# Side-chain substitutions in a minibinder against a site-specific integrase

The binder covers a surface of a site-specific integrase where helices and loops bring arginines, lysines and histidines alongside a hydrophobic patch. The target sequence may represent a single domain of the protein. The binder is a helical, 78-residue chain that makes most of its contacts through helix 2.

Target: MLTDAEIAKFWSAASAERAEFGALVKLLLLTGCRLNEVAGMTSGELSDDRMTWSIPGARTKNGRPHLVPLAPLAQQILGNVRETDTAAGQSYIFSTTDGISHVSGWSKIKARMDDRMKIPHWRLHDLRRTAATGMAEIGIAPHIVEAALNHISGAKAGVAGVYNRAQYSAEKKAALARWAQHVSGVIDGGVANVVPLGNRRR

Starting binder: MESIEEIIKELEEILKEGDYDQLEDFAHELAMFVDLSVDELKKLVEFFKKNGLEEYYEMLKEVLKAKIKEDEEEEENQ

Co-folded model of the target and the binder:
Amino acid sequence: MLTDAEIAKFWSAASAERAEFGALVKLLLLTGCRLNEVAGMTSGELSDDRMTWSIPGARTKNGRPHLVPLAPLAQQILGNVRETDTAAGQSYIFSTTDGISHVSGWSKIKARMDDRMKIPHWRLHDLRRTAATGMAEIGIAPHIVEAALNHISGAKAGVAGVYNRAQYSAEKKAALARWAQHVSGVIDGGVANVVPLGNRRR
Amino acid sequence: MESIEEIIKELEEILKEGDYDQLEDFAHELAMFVDLSVDELKKLVEFFKKNGLEEYYEMLKEVLKAKIKEDEEEEENQ
Repeated sequence: MLTDAEIAKFWSAASAERAEFGALVKLLLLTGCRLNEVAGMTSGELSDDRMTWSIPGARTKNGRPHLVPLAPLAQQILGNVRETDTAAGQSYIFSTTDGISHVSGWSKIKARMDDRMKIPHWRLHDLRRTAATGMAEIGIAPHIVEAALNHISGAKAGVAGVYNRAQYSAEKKAALARWAQHVSGVIDGGVANVVPLGNRRR
Repeated sequence: MESIEEIIKELEEILKEGDYDQLEDFAHELAMFVDLSVDELKKLVEFFKKNGLEEYYEMLKEVLKAKIKEDEEEEENQ
């Protein structure tokens, strides 16, 4: 799992890479969604206003549809990647062609990120765990964190009525917004502490 | 540099803990984002087969087939 200082290094390193990969890994951190869910995102899964990402049950591990509110930072990141895609039907956000999901070039990008970050060993799947732990640490209730991760808890297995089946849509939206604000504060502090060659206005 | 033996040890620890959420993500990461040699992929395929993890065994078999074909094409172009 990444610390706040490591998140700042991660964000800087991801920003130096190809837009498709950089946005993919940033969204992993901001949404806590699974790697295969984010990597397989299509334009048809995004709402018209780009404020919501709807993952159909066929694409989730547990078969349950997952509604993912997108914080402003996540929307901005998607805007940076989403080129005009006029292909008929669905268009993959993070794939340029069918079958590139296993391209070895992504390994080289991760290796470059590791070299820039200079942190202890970490994996892409640590980003979901970082989001889950980070949301809990800023005070988000455990059942809301579970809802954001699309987990089915034992509490939902009770005889409960509507409340146990609640999607927690408003709470998920607020939680992911608070998490994105925390990440924004971390990366702004990291940028302020780093003096890039081209950014000296402040 | 991480070895295949370190990857398998990490997978064994995840299985021991019963953390199937992390197992799912790590298996997809290994298939999609880690550059593994043919020999390393063979070891992963055997690991998942040995542990009865059919879904990941089948997925990594397809990755292995694709890697063998890529290596053959690269050799022909040199």

All structures and binding effects described here are computed rather than measured. Each candidate is built on, and compared with, the best design so far, called the baseline. Substitutions are always in the binder.

## Helix 2 and the neighboring loops

The first candidate, H28→Y, replaces a helix 2 histidine that rests against target N36. Predicted binding is on a par with the baseline, and H28 stays. The tyrosine keeps the N36 contact and also reaches target L35, suggesting that a larger ring fits but adds little.

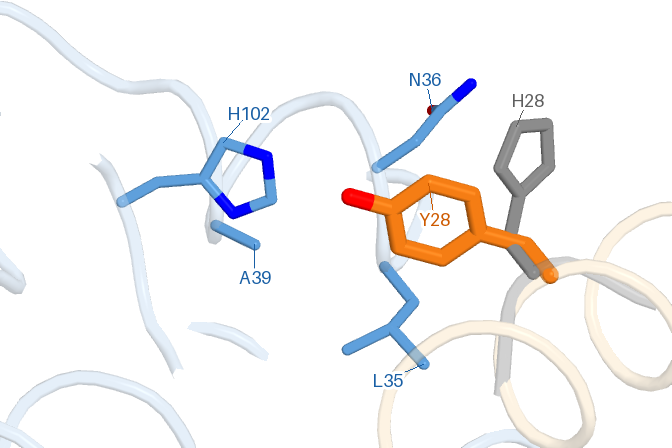
H28→Y beside target L35, N36, A39 and H102, with the old side chain in gray, the new one in orange and target residues in blue. Throughout, dashed lines are the polar contacts of just the one model drawn; only those that persist from model to model count as bonds in the text.

E29→D shortens the next residue, which lies against target L35, R123 and L124 and hydrogen-bonds to the backbone of L124 and H125. With this substitution, the baseline is predicted to be by far the better binder. No reliable bound arrangement emerges. Aspartate keeps the charge but may be too short to reach the target backbone.

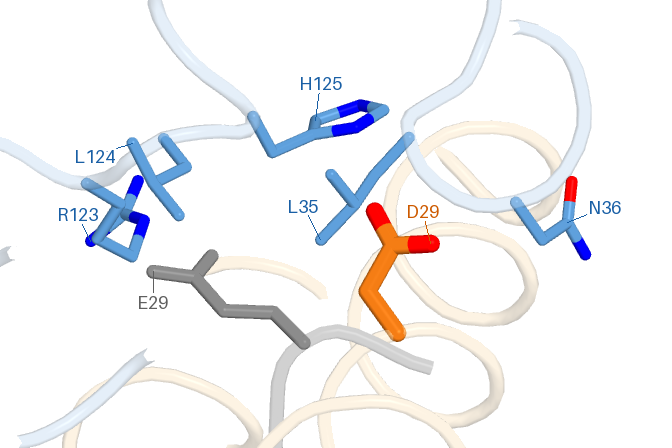
E29→D with target L35, N36, R123, L124 and H125.

The next candidate combines E24→D in helix 2 with V34→I in the following loop. E24 forms a salt bridge with target K61, while V34 only grazes target S107. Relative to the baseline, the pair is predicted to favor complex formation, and both substitutions are carried forward. D24 bridges to target R34 as well as K61, and the backbone of I34 hydrogen-bonds to target H102. An acid between two positive groups is a plausible benefit, but neither substitution is tested alone, so the credit cannot be divided.

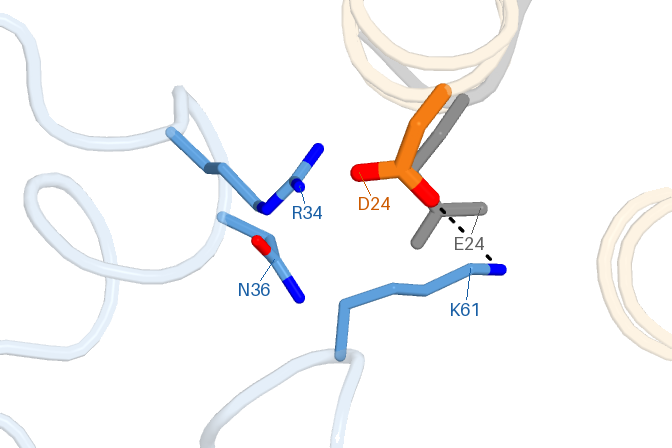
E24→D with target R34, N36 and K61.

E2→P alters the N-terminal loop, where the glutamate hydrogen-bonds to target H121 and pairs with target R123. All told, the variant is predicted to bind more strongly, and it becomes the baseline. The proline hardly contacts R123. Elsewhere, binder D25 gains a hydrogen bond to target H125, binder E10 and Q22 lose theirs, and binder D35 forms a backbone hydrogen bond with target S107. The local contacts do not explain the gain, which may reflect a small shift in how the binder sits.

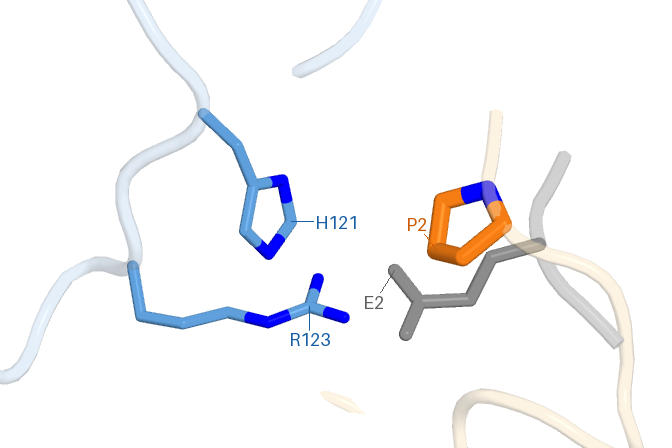
E2→P with target H121 and R123.

## The face of helix 2

D25→N removes the charge from a residue that hydrogen-bonds to the backbone of target L35 and to H125. Introducing it is expected to lower binding sharply. Asparagine keeps the L35 bond and lies against target R34 and H125, but no longer hydrogen-bonds to the histidine. Since the shape scarcely changes, the charge probably matters in this positive neighborhood.

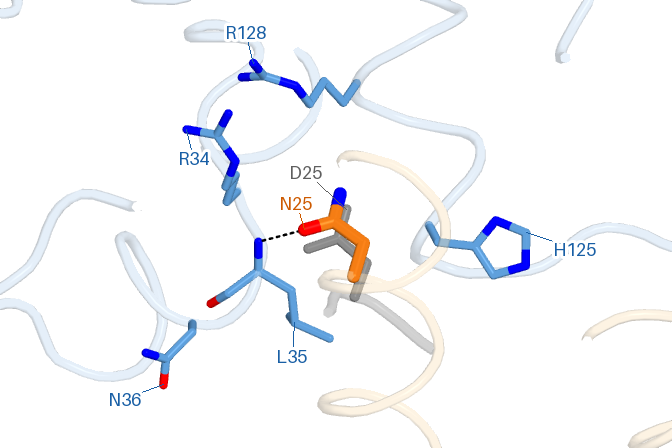
D25→N with target R34, L35, N36, H125 and R128.

D25→E instead lengthens the same link to target L35 and H125. The predicted result is a large loss of binding. Glutamate retains the L35 bond but leaves H125 and lies along target R34 and R128. Charge alone therefore seems insufficient, and the site appears to select for length too.

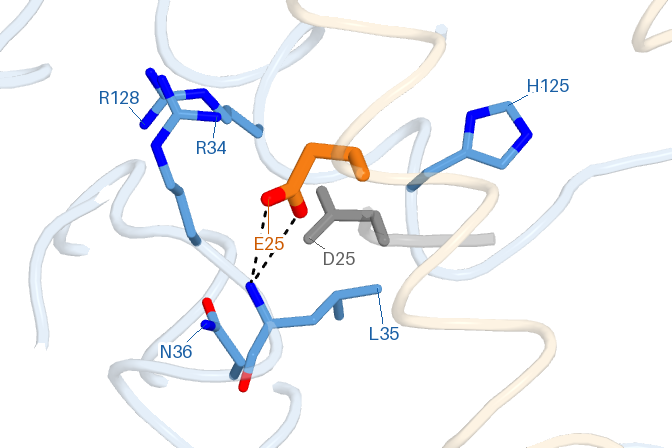
D25→E with target R34, L35, N36, H125 and R128.

Q22→K places a positive charge where glutamine rests on target H125. The baseline is expected to outperform this candidate by a wide margin. Lysine still touches H125, but its charge sits close to target R129, making repulsion the likely cause.

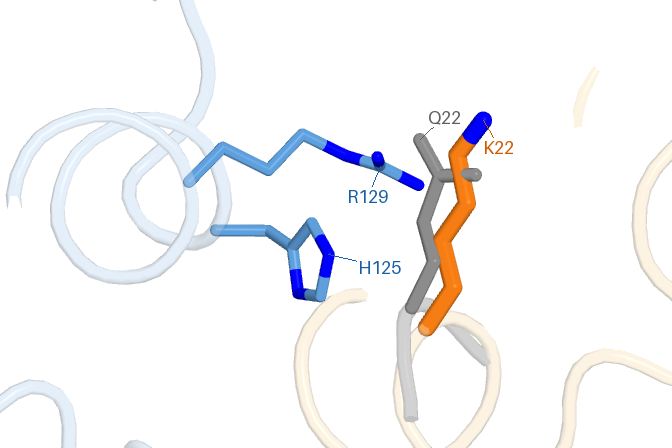
Q22→K with target H125 and R129.

H28→Y returns on the updated baseline, where the histidine contacts target L35 and N36 and hydrogen-bonds to N36. In the prediction, it again leaves complex formation essentially unaffected, and it is not adopted. Tyrosine gives up the hydrogen bond and reaches target A39, which binder M32 no longer touches. These exchanges may roughly cancel. The backbone bond between binder D35 and target S107 also disappears, so its loss need not be costly in itself.

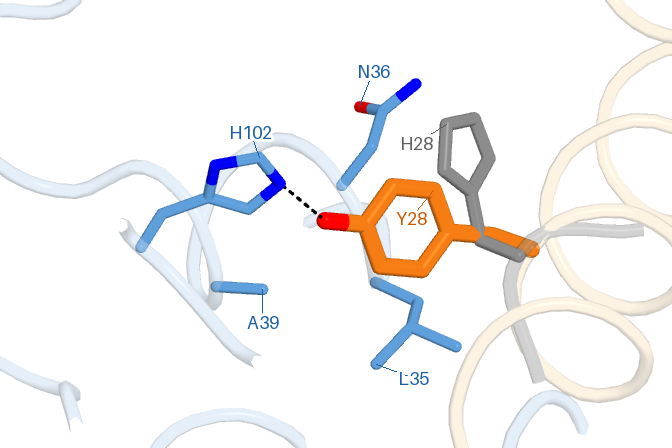
H28→Y on the updated baseline, with target L35, N36, A39 and H102.

## Helices 1 and 4 and the adjoining surface

V63→P changes a helix 4 valine that sits against target V103. Overall, the variant is predicted to bind more weakly. Proline makes no persistent contact with the target. The loss of a hydrophobic contact may contribute, as may distortion of the helix, since proline cannot donate a backbone hydrogen bond.

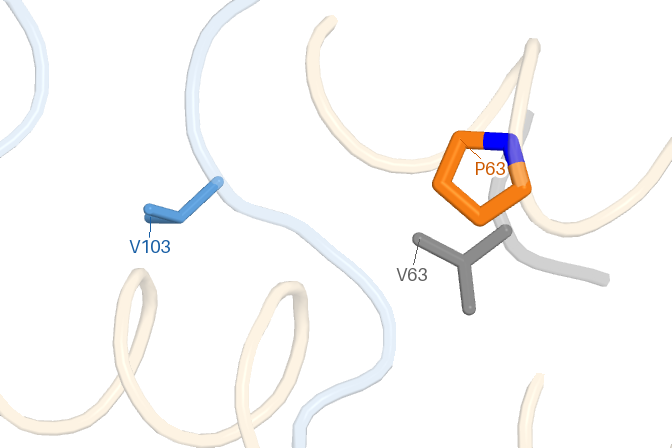
V63→P with target V103.

E10→Q and E29→H are introduced together. E10, in helix 1, forms a salt bridge with target R123, while E29 lies on R123 and L124 and bonds to the L124 backbone. The pair is expected to reduce binding greatly, and the complex has no dependable predicted arrangement. Removing both acids beside R123 is a plausible cause, although their separate effects cannot be resolved here.

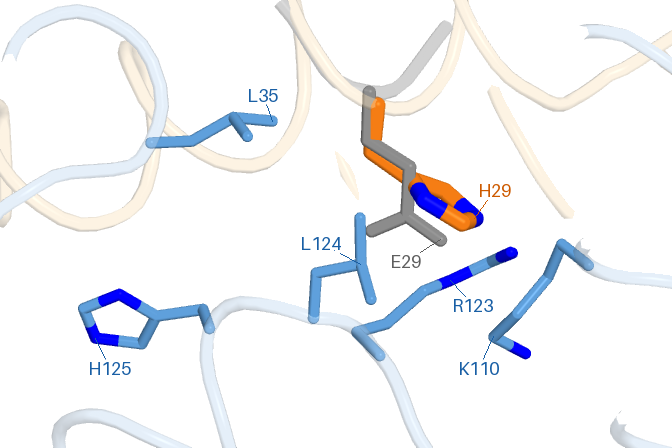
E29→H, with the variant laid onto the earlier design's pose, beside target L35, K110, R123, L124 and H125.

Y56→E replaces a helix 4 tyrosine that hydrogen-bonds to target K61. Modelled binding shows a loss relative to the baseline. The glutamate forms a salt bridge with K61, but binder D24 no longer packs against that lysine. Binder D24 and E55 already pair with K61, so a further acid may crowd the site with negative charge.

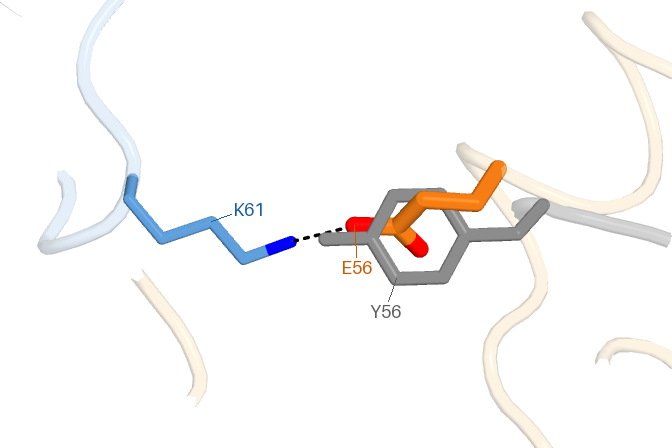
Y56→E with target K61.

## The arginine-rich surface and the hydrophobic patch

D21→M replaces a helix 2 aspartate that forms salt bridges with target R34 and R128. With methionine here, the baseline is predicted to be much the stronger binder. M21 settles against target R128, L149 and H151, and binder D25 loses its hydrogen bond to target H125. The new packing apparently cannot make up for the missing charge pairing.

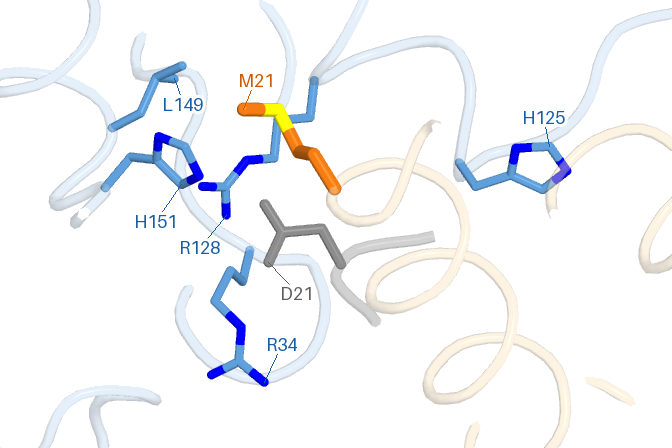
D21→M with target R34, H125, R128, L149 and H151.

D25→N is next combined with A66→E. D25 bonds to target H125 and the L35 backbone, whereas A66, in helix 4, has no lasting target contact. The combination is predicted to strongly disfavor complex formation. N25 keeps the H125 bond this time but loses the one to L35. E66 touches target S104, and binder E55 loses its salt bridge with target K61. D25→N alone gives a large predicted loss, so it could account for the result, leaving the effect of A66→E unknown.

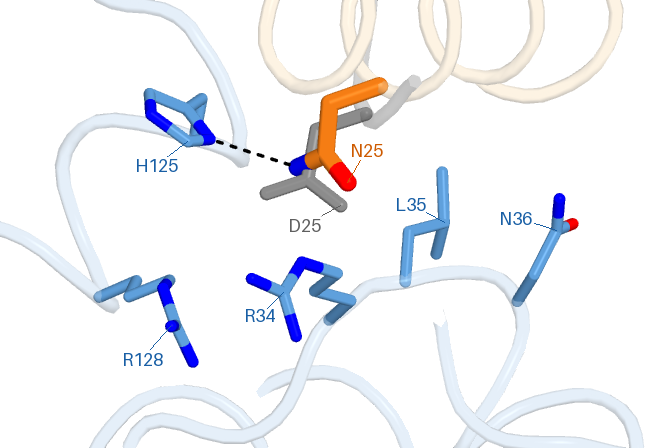
D25→N from the paired candidate, with target R34, L35, N36, H125 and R128.

E10→Y puts an aromatic ring in place of the helix 1 salt bridge to target R123. On balance, the variant is predicted to bind far more weakly. Although tyrosine can stack against arginine, here it only brushes R123, so the salt bridge seems to be lost with nothing in return.

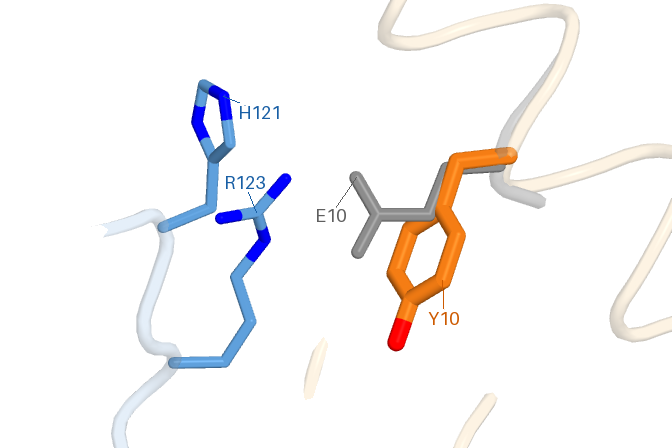
E10→Y with target H121 and R123.

E29→Q neutralizes the glutamate that lies on target R123 and L124 and bonds to the L124 backbone. Introducing it is expected to cut binding substantially. Glutamine packs against target L35 and L124 but loses both the backbone bond and the R123 contact. Read with E29→D, this suggests that the site needs glutamate's charge as well as its reach.

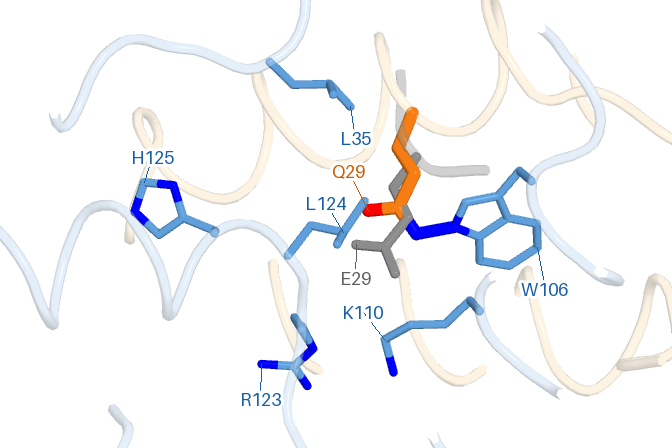
E29→Q with target L35, W106, K110, R123, L124 and H125.

F33→Q replaces the helix 2 phenylalanine nestled among target F21, L35, W106 and L124. The computed outcome is a large loss of binding. Glutamine leaves this patch and touches target S107, and binder E29 loses its bond to the target L124 backbone. The ring probably both covers hydrophobic surface and holds helix 2 in position, roles that a flexible polar side chain fills poorly.

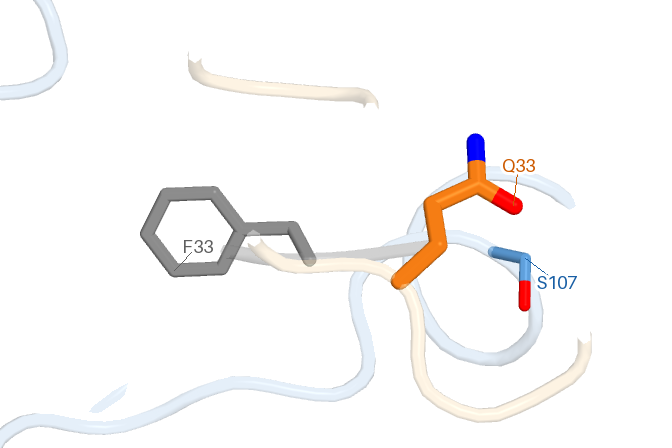
F33→Q beside target S107, with the old binder laid onto the new pose.

D25→Q changes both the length and the charge of the aspartate bonded to target L35 and H125. The baseline is expected to remain far ahead as a binder. Glutamine keeps the L35 backbone bond and lies along target R34, H125 and R128, without hydrogen-bonding to H125. As with asparagine and glutamate, the result points to a need for a side chain that is both short and acidic.

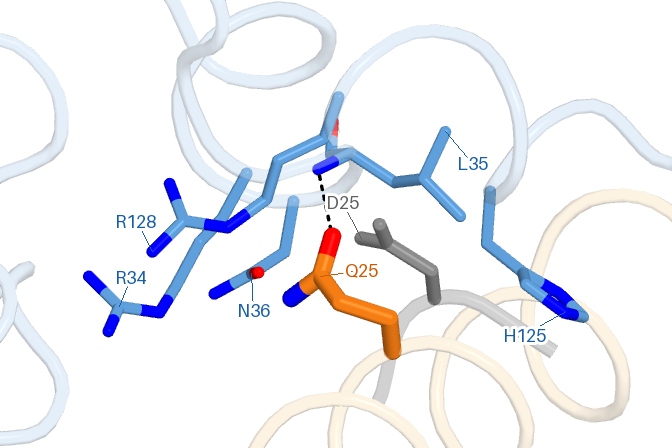
D25→Q with target R34, L35, N36, H125 and R128.

H28→R replaces the ring that contacts target L35 and hydrogen-bonds to N36. Relative to the baseline, it is predicted to disfavor complex formation heavily. No reliable arrangement is obtained, so contacts cannot explain the result. Because tyrosine is tolerated, arginine's positive charge on an already basic surface is a more likely cause than its bulk.

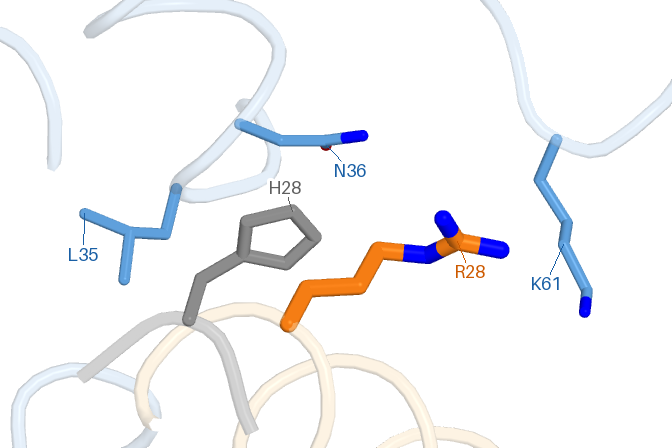
H28→R with target L35, N36 and K61.

## The resulting interface

The best design carries E2→P, E24→D and V34→I. It is predicted to bind far better than the starting design, with a confidently modelled interface.

Final binder: MPSIEEIIKELEEILKEGDYDQLDDFAHELAMFIDLSVDELKKLVEFFKKNGLEEYYEMLKEVLKAKIKEDEEEEENQ

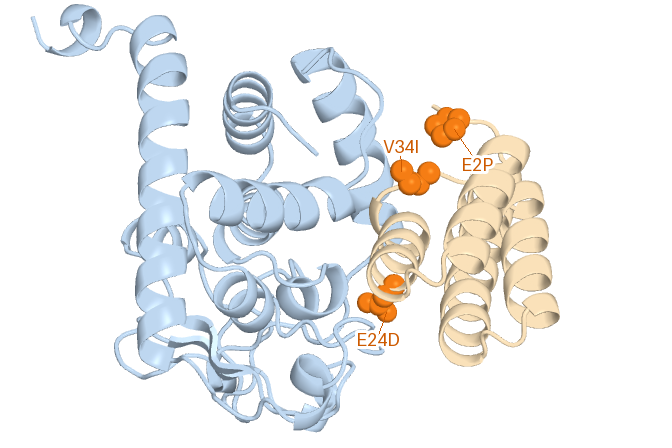
The whole final complex, with the target in pale blue, the binder in pale orange and side chains that differ from the start as orange spheres.

The predictions favor an acidic binder face with a hydrophobic anchor. Binder D21 pairs with target R34 and R128, and binder E10 with target R123. Side-chain length appears to matter as much as charge where acids bond to the target backbone: aspartate is favored at binder position 25, next to target L35 and H125, and glutamate at position 29, next to target L124. Binder F33 supplies the large hydrophobic ring for target F21, L35, W106 and L124.

Around this core, the predictions favor valine over proline at binder position 63 and tyrosine over glutamate at 56, while position 28 accepts histidine or tyrosine. Proline is preferred to glutamate at position 2, and D24 and I34 are supported only as a pair. The changes to avoid are positive side chains at binder positions 22 and 28, loss of the acids at 10, 21, 25 and 29, changes of length at 25 and 29, and a polar replacement for F33.